The target is a DUF465 domain-containing protein from Gammaproteobacteria.

Target sequence: MLGESHALLVEFPAHKATIEALGQSDQAFTSQMQKYDALDNEIRELELSNSPIEDNEMHQMKHQRSILKDQLYQCLLHAS

Starting nanobody binder: QVQLVETGGGSVQAGDSLTLSCAASERISNLRMIGWYRQVPGKEREPVAALQIRIDLTNYADSVEGRFTISRDNAKNTMYLRMSSLKPEDTAVYYCAAREKLPSGQIKKYWGQGTQVTVSS

Modelled complex:
């Protein structure tokens, strides 16, 4: 859906405890999670505001969001 | 109102490097995005590289990833596109673009006039 949040806790609710633990103890994870959340917020803001962004740029941003999500998910699997 | 001025275009041979500059009339740190697009006649303008300012995150088109690098110099209010291993298919007019969030909450996009890059085989 357009404008829907993809925040890490929304995407992986079963990993809540792991996300919170890594957020307190792992700076690399926290930095990547912050980049993921900020990119997700930027995409959502552009979609909700009808901003003049070309389809190709939106696709590139969403692709980058997917890459960050997959990297974060691998961290969650290794830590759980 | 954001003004963007590109410089550094020109003619080079395949395999050469070239660096484009984009000078902004506003502080780059106050923008949401600044980036590069390119257009070949008869085709749509396509995104090449973008810097999402608030998160310091770069995005590249698949066709240029590993060859092009976007960077900035906040003191000079200038963004750069370093293009290496240039190919004839990189021939295009290159445009600098930026997005700004206005006090109204609206996001507005601005374009430079473009600079020609020609890569000969």
């Amino acid at each position: 859906m357009l404008g829907e949040s993809h925040a890490l806790l929304v995407e992986f609710p079963a990993h809540k405890a792991t996300i919170e633990a890594l957020g307190q103890s792992d700076q690399a994870f926290t930095s990547q999670m912050q980049k993921y959340d900020a990119l997700d917020n930027e995409i959502r803001e552009l979609e909700l505001s009808n901003s003049p962004i070309e389809d190709n740029e939106m696709h590139q941003m969403k692709h980058q969001r997917s890459i960050l999500k997959d990297q974060l998910y691998q961290c969650l699997l290794h830590a759980s | 109102q954001v003004q963007l001025v590109e410089t550094g275009g020109g003619s080079v041979q395949a395999g050469d490097s070239l660096t484009l500059s984009c000078a902004a009339s506003e502080r780059i740190s106050n923008l949401r995005m600044i980036g590069w697009y390119r257009q070949v006649p008869g085709k749509e303008r396509e995104p090449v590289a973008a810097l999402q300012i608030r998160i310091d995150l770069t995005n590249y088109a698949d066709s240029v990833e590993g060859r092009f690098t976007i960077s900035r110099d906040n003191a000079k209010n200038t963004m750069y596109l370093r293009m290496s291993s240039l190919k004839p298919e990189d021939t295009a007019v290159y445009y600098c673009a930026a997005r700004e969030k206005l006090p109204s909450g609206q996001i507005k996009k601005y374009w430079g006039q473009g600079t020609q890059v020609t890569v000969s085989s």

All structures and outcomes here are computed predictions, and none has been tested experimentally.

The first variant pairs I55L with L57R in the binder's CDR2 loop. The starting design, which is the initial baseline, has no reliable placement on the target, so neither old residue has assignable contacts. In this variant, the binder's predicted hold on the target is weaker. Its placement is also uncertain, leaving the loss unexplained.

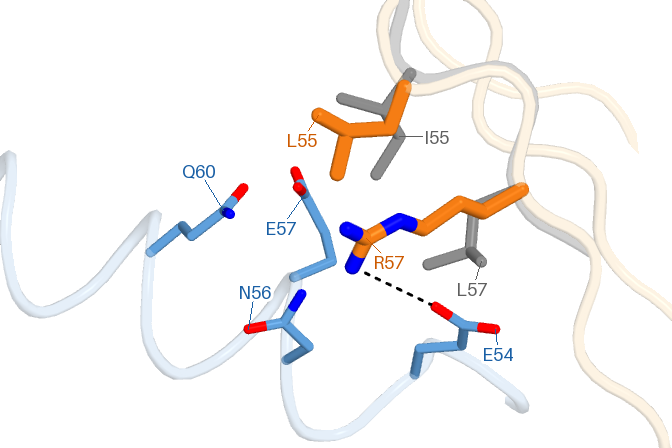
I55L and L57R near target E54, N56, E57 and Q60, with the old binder overlaid on the new pose, old side chains gray, new ones orange and target residues blue. Each close-up shows one of several predicted models, with close polar atoms joined by dashes; only those that persist from model to model count as bonds in the text.

I55K puts a positive charge in place of the same isoleucine, whose partners are unknown. Relative to the baseline, predicted binding deteriorates. The binder still finds no dependable pose, and the swap is dropped.

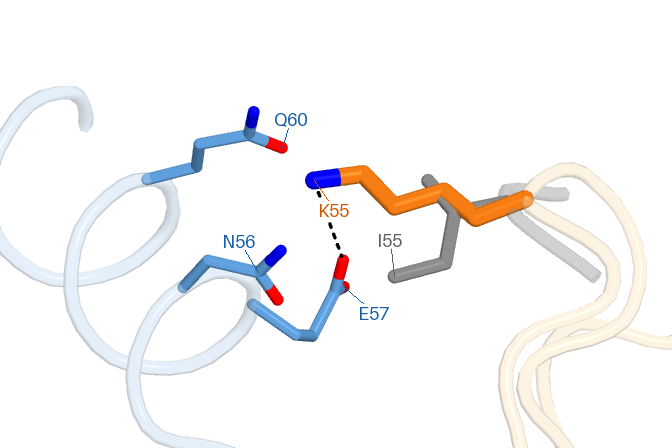
I55K near target N56, E57 and Q60, with the old binder overlaid on the new pose.

R54H replaces a CDR2 arginine, also without defined contacts, with a shorter, mostly neutral histidine. Predicted binding with R54H improves, and this becomes the baseline. H54 makes no consistent contact with the target, so direct interactions do not explain the gain.

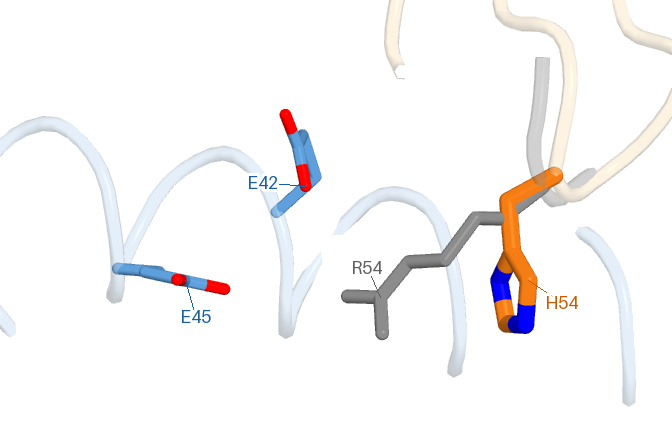
R54H with target E42 and E45.

I107W enlarges a CDR3 residue that rests against target E45. Compared with the baseline, it produces tighter predicted binding and is kept. W107 lies against target E45, L46, S51 and P52 and hydrogen-bonds to S49. The broad indole ring probably suits this junction of helix and loop because it covers more surface while offering a hydrogen-bond donor.

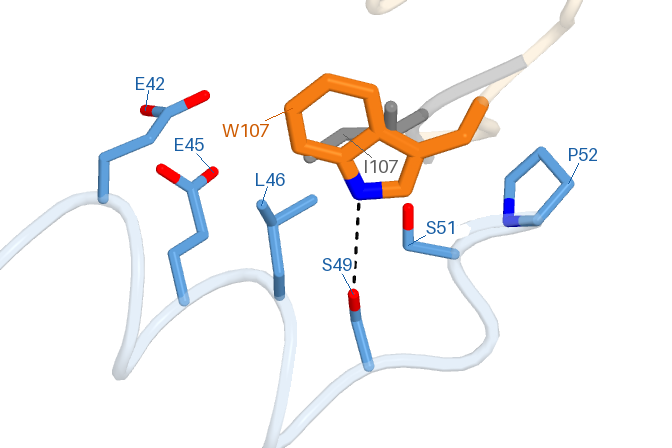
I107W with target E42, E45, L46, S49, S51 and P52.

H54R and I55A come together in CDR2. In the current baseline, H54 hydrogen-bonds to target E42, and I55 touches target A38 and L39. The variant's predicted affinity rises far above the baseline, and both swaps carry forward. R54 forms salt bridges with target E42 and E45, while A55 keeps the isoleucine's partners. Binder D56 gains a salt bridge to target K35, though framework R45 loses one to target E54. A smaller residue at 55 may let the loop settle against the helix, but neither swap can be credited alone.

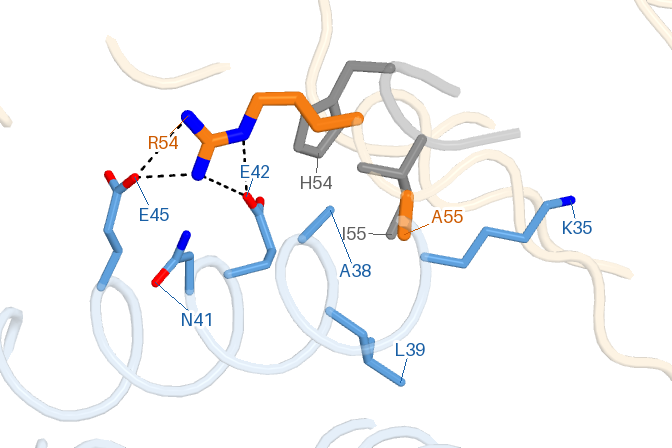
H54R and I55A with target K35, A38, L39, N41, E42 and E45.

K101Y replaces a CDR3 lysine that forms a salt bridge with target E45. In this variant, the binder's modelled hold is weaker. Y101 finds no lasting partner, suggesting that an aromatic ring cannot stand in for a positive charge beside this glutamate.

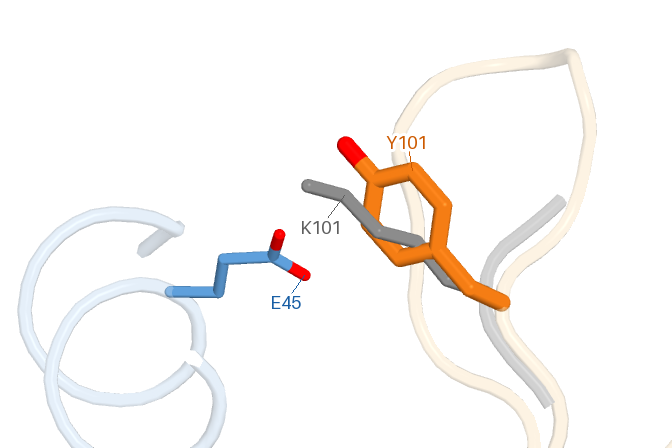
K101Y with target E45.

L57R and N59T alter two CDR2 residues: L57 sits against target K35, L39 and L68, and N59 against target Q60. Relative to the baseline, predicted binding deteriorates sharply. The binder can no longer be placed reliably. Arginine plausibly fits badly between two leucines and a positive lysine, although N59T may contribute too.

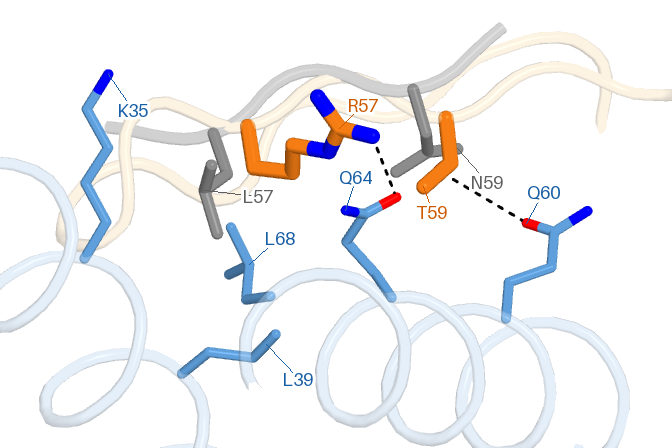
L57R and N59T with target K35, L39, Q60, Q64 and L68.

R99N shortens a CDR3 arginine that leans on target I53 and pairs with target E57. Predicted binding with R99N worsens. N99 only grazes I53 and the salt bridge is gone, so both reach and charge seem useful here.

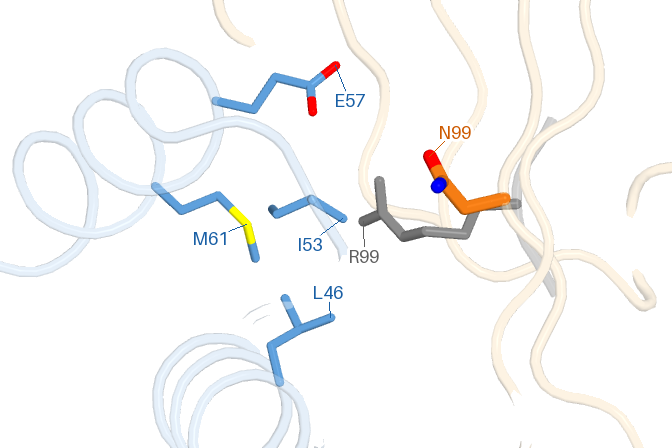
R99N with target L46, I53, E57 and M61.

A55V adds a branched side chain where the binder's alanine meets target A38 and L39. Compared with the baseline, it produces looser predicted binding. V55 touches target L39 and E42, the binder shifts, and its D56 loses both a salt bridge and a backbone hydrogen bond to target K35. The extra bulk probably pushes CDR2 out of position.

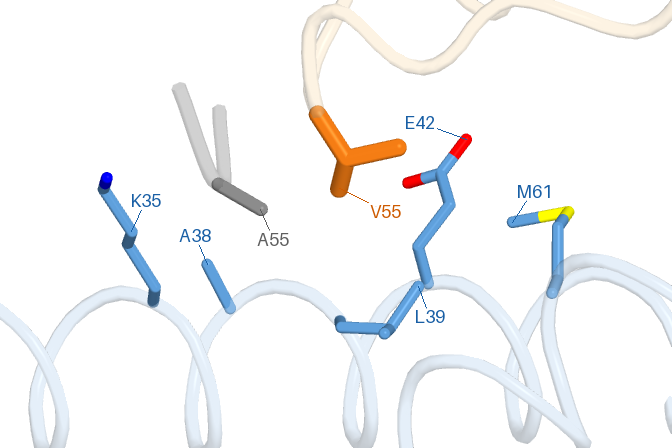
A55V with target K35, A38, L39, E42 and M61.

L57G removes the binder side chain that nestles against target K35, L39 and L68. The variant's predicted affinity sinks far below the baseline. G57 has no stable contact, and binder A55 loses target L39 while binder D56 loses its salt bridge to target K35. Leucine likely anchors the loop on this hydrophobic patch, whereas glycine leaves the patch uncovered and adds flexibility.

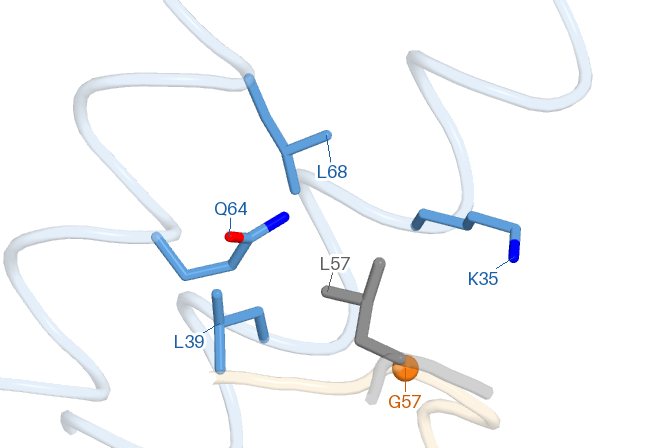
L57G with target K35, L39, Q64 and L68.

A55W puts the largest side chain at the CDR2 position facing target A38 and L39. In this variant, the binder's predicted hold is much weaker. W55 reaches target L2 and A38 and hydrogen-bonds to E42, but the pose moves, separating binder R32 from target E42 and binder Q52 from target M61. As with valine, making room for the side chain appears to cost more than its new contacts return.

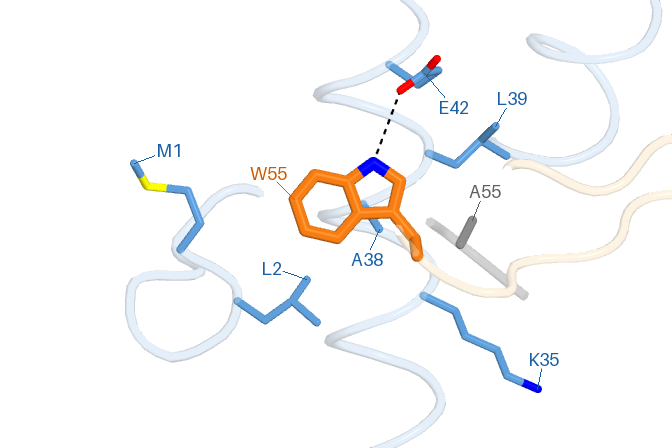
A55W with target M1, L2, K35, A38, L39 and E42.

R32K keeps the charge of a CDR1 arginine that lies along target E42 and forms salt bridges with both E42 and E45. Relative to the baseline, computed binding deteriorates greatly. K32 pairs only with E45, and binder R54 loses its bridges to both glutamates. Charge alone seems insufficient: arginine's flat, multi-donor guanidinium group may organize this cluster in a way that lysine's amine cannot.

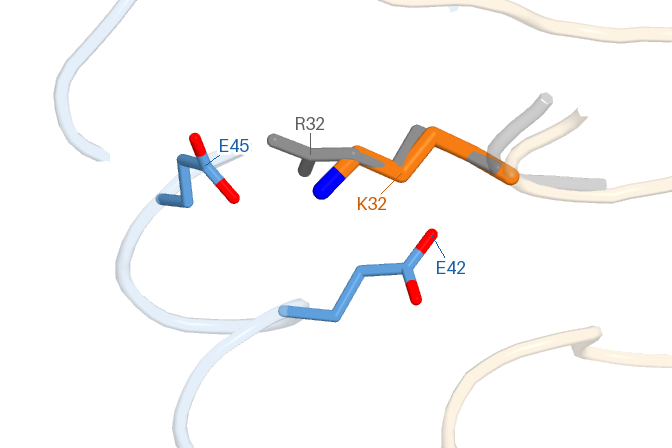
R32K with target E42 and E45.

R54V removes the CDR2 arginine that also bridges to target E42 and E45. Predicted binding with R54V holds about level, and the baseline keeps R54. V54 merely brushes target A38, while binder N59 gains a hydrogen bond to target Q64. The lost bridges may add little because binder R32 and K101 already engage these glutamates, or gains elsewhere may compensate.

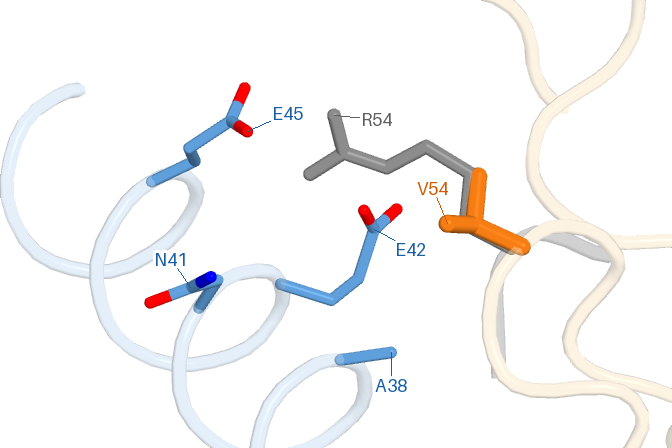
R54V with target A38, N41, E42 and E45.

K109Y replaces a CDR3 lysine that scarcely reaches target E57. Compared with the baseline, it produces tighter predicted binding and is carried forward. Y109 rests on target P52 and I53 and hydrogen-bonds to E57. Framework Y37 and P47 also settle against target E57, although binder R54 loses its bridge to target E42. Tyrosine probably fits because its ring covers the nonpolar loop residues while its hydroxyl can reach the acid.

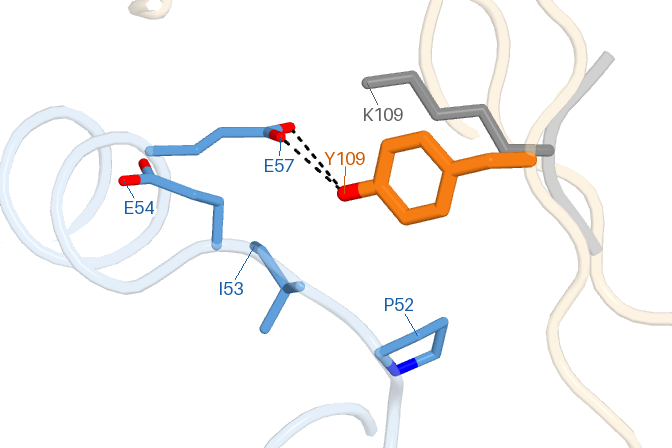
K109Y with target P52, I53, E54 and E57.

K101N puts a short, neutral amide in place of the CDR3 lysine that lies against target E45 and pairs with its charge. The variant's predicted affinity falls far below the baseline. N101 hardly reaches E45. Together with K101Y, this points to a need for a long, positive side chain here.

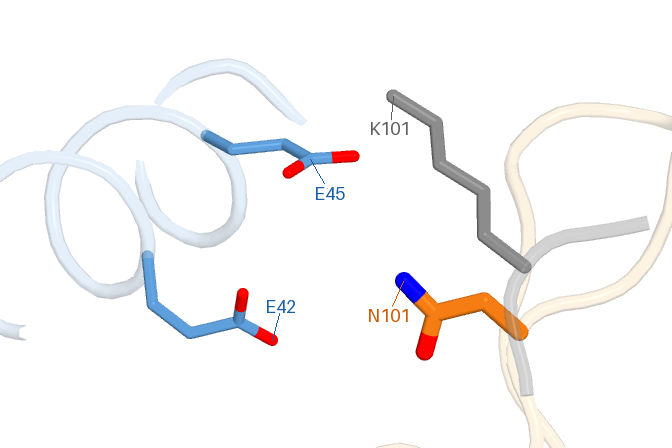
K101N with target E42 and E45.

Q52F introduces an aromatic ring at a CDR2 glutamine that touches target M61. In this variant, the binder's predicted hold is weaker. F52 still meets M61, but binder Y37 and P47 lose their packing against target E57, and P47 loses a backbone hydrogen bond to target Q60. The rigid ring may disturb how the neighboring framework sits.

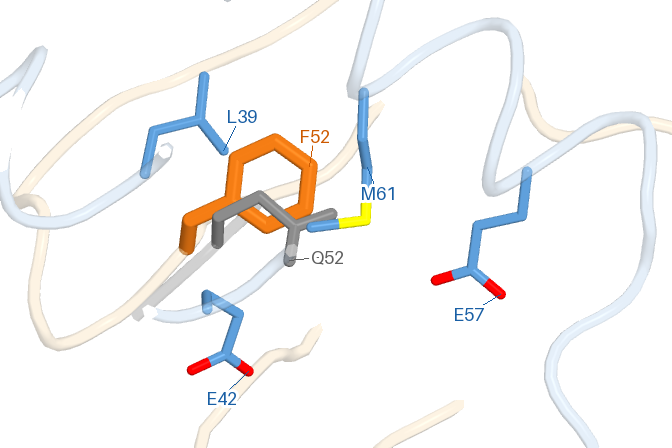
Q52F with target L39, E42, E57 and M61.

The best design overall is the baseline reached with K109Y. It differs from the start by I55A, I107W and K109Y, position 54 having returned to arginine. It has a confidently modelled interface and is predicted to bind far better than the starting design.

Final sequence: QVQLVETGGGSVQAGDSLTLSCAASERISNLRMIGWYRQVPGKEREPVAALQIRADLTNYADSVEGRFTISRDNAKNTMYLRMSSLKPEDTAVYYCAAREKLPSGQWKYYWGQGTQVTVSS

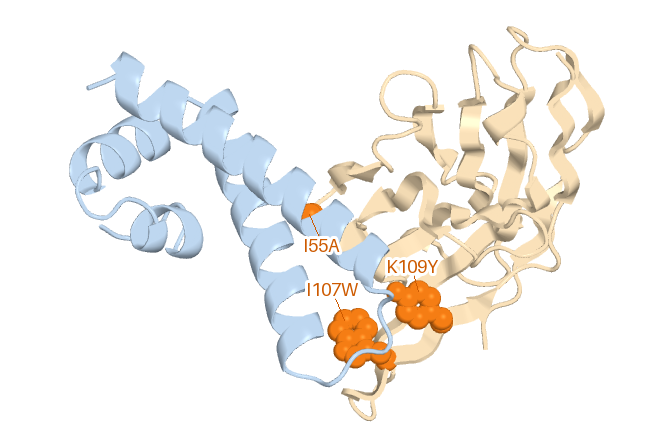
The whole final complex, with the target pale blue, the binder pale orange and the side chains that differ from the start as orange spheres.

The predictions favor a binder that meets the target's acidic residues with long, positive side chains: arginine at 32 for target E42 and E45, lysine at 101 for target E45, and arginine at 99 for target E57. They favor aromatics that can also hydrogen-bond along the target loop from S49 to I53, with tryptophan at 107 and tyrosine at 109. In CDR2, they favor a small alanine at 55 against target A38 and L39, and leucine at 57 against target K35, L39 and L68, an arrangement in which binder D56 pairs with target K35. Position 54 is more forgiving, with valine doing about as well as arginine.

The swaps to avoid, by these predictions, are added bulk at binder position 55, loss of the leucine at 57, phenylalanine for glutamine at 52, neutral replacements at 99 or 101, and even the conservative change to lysine at 32.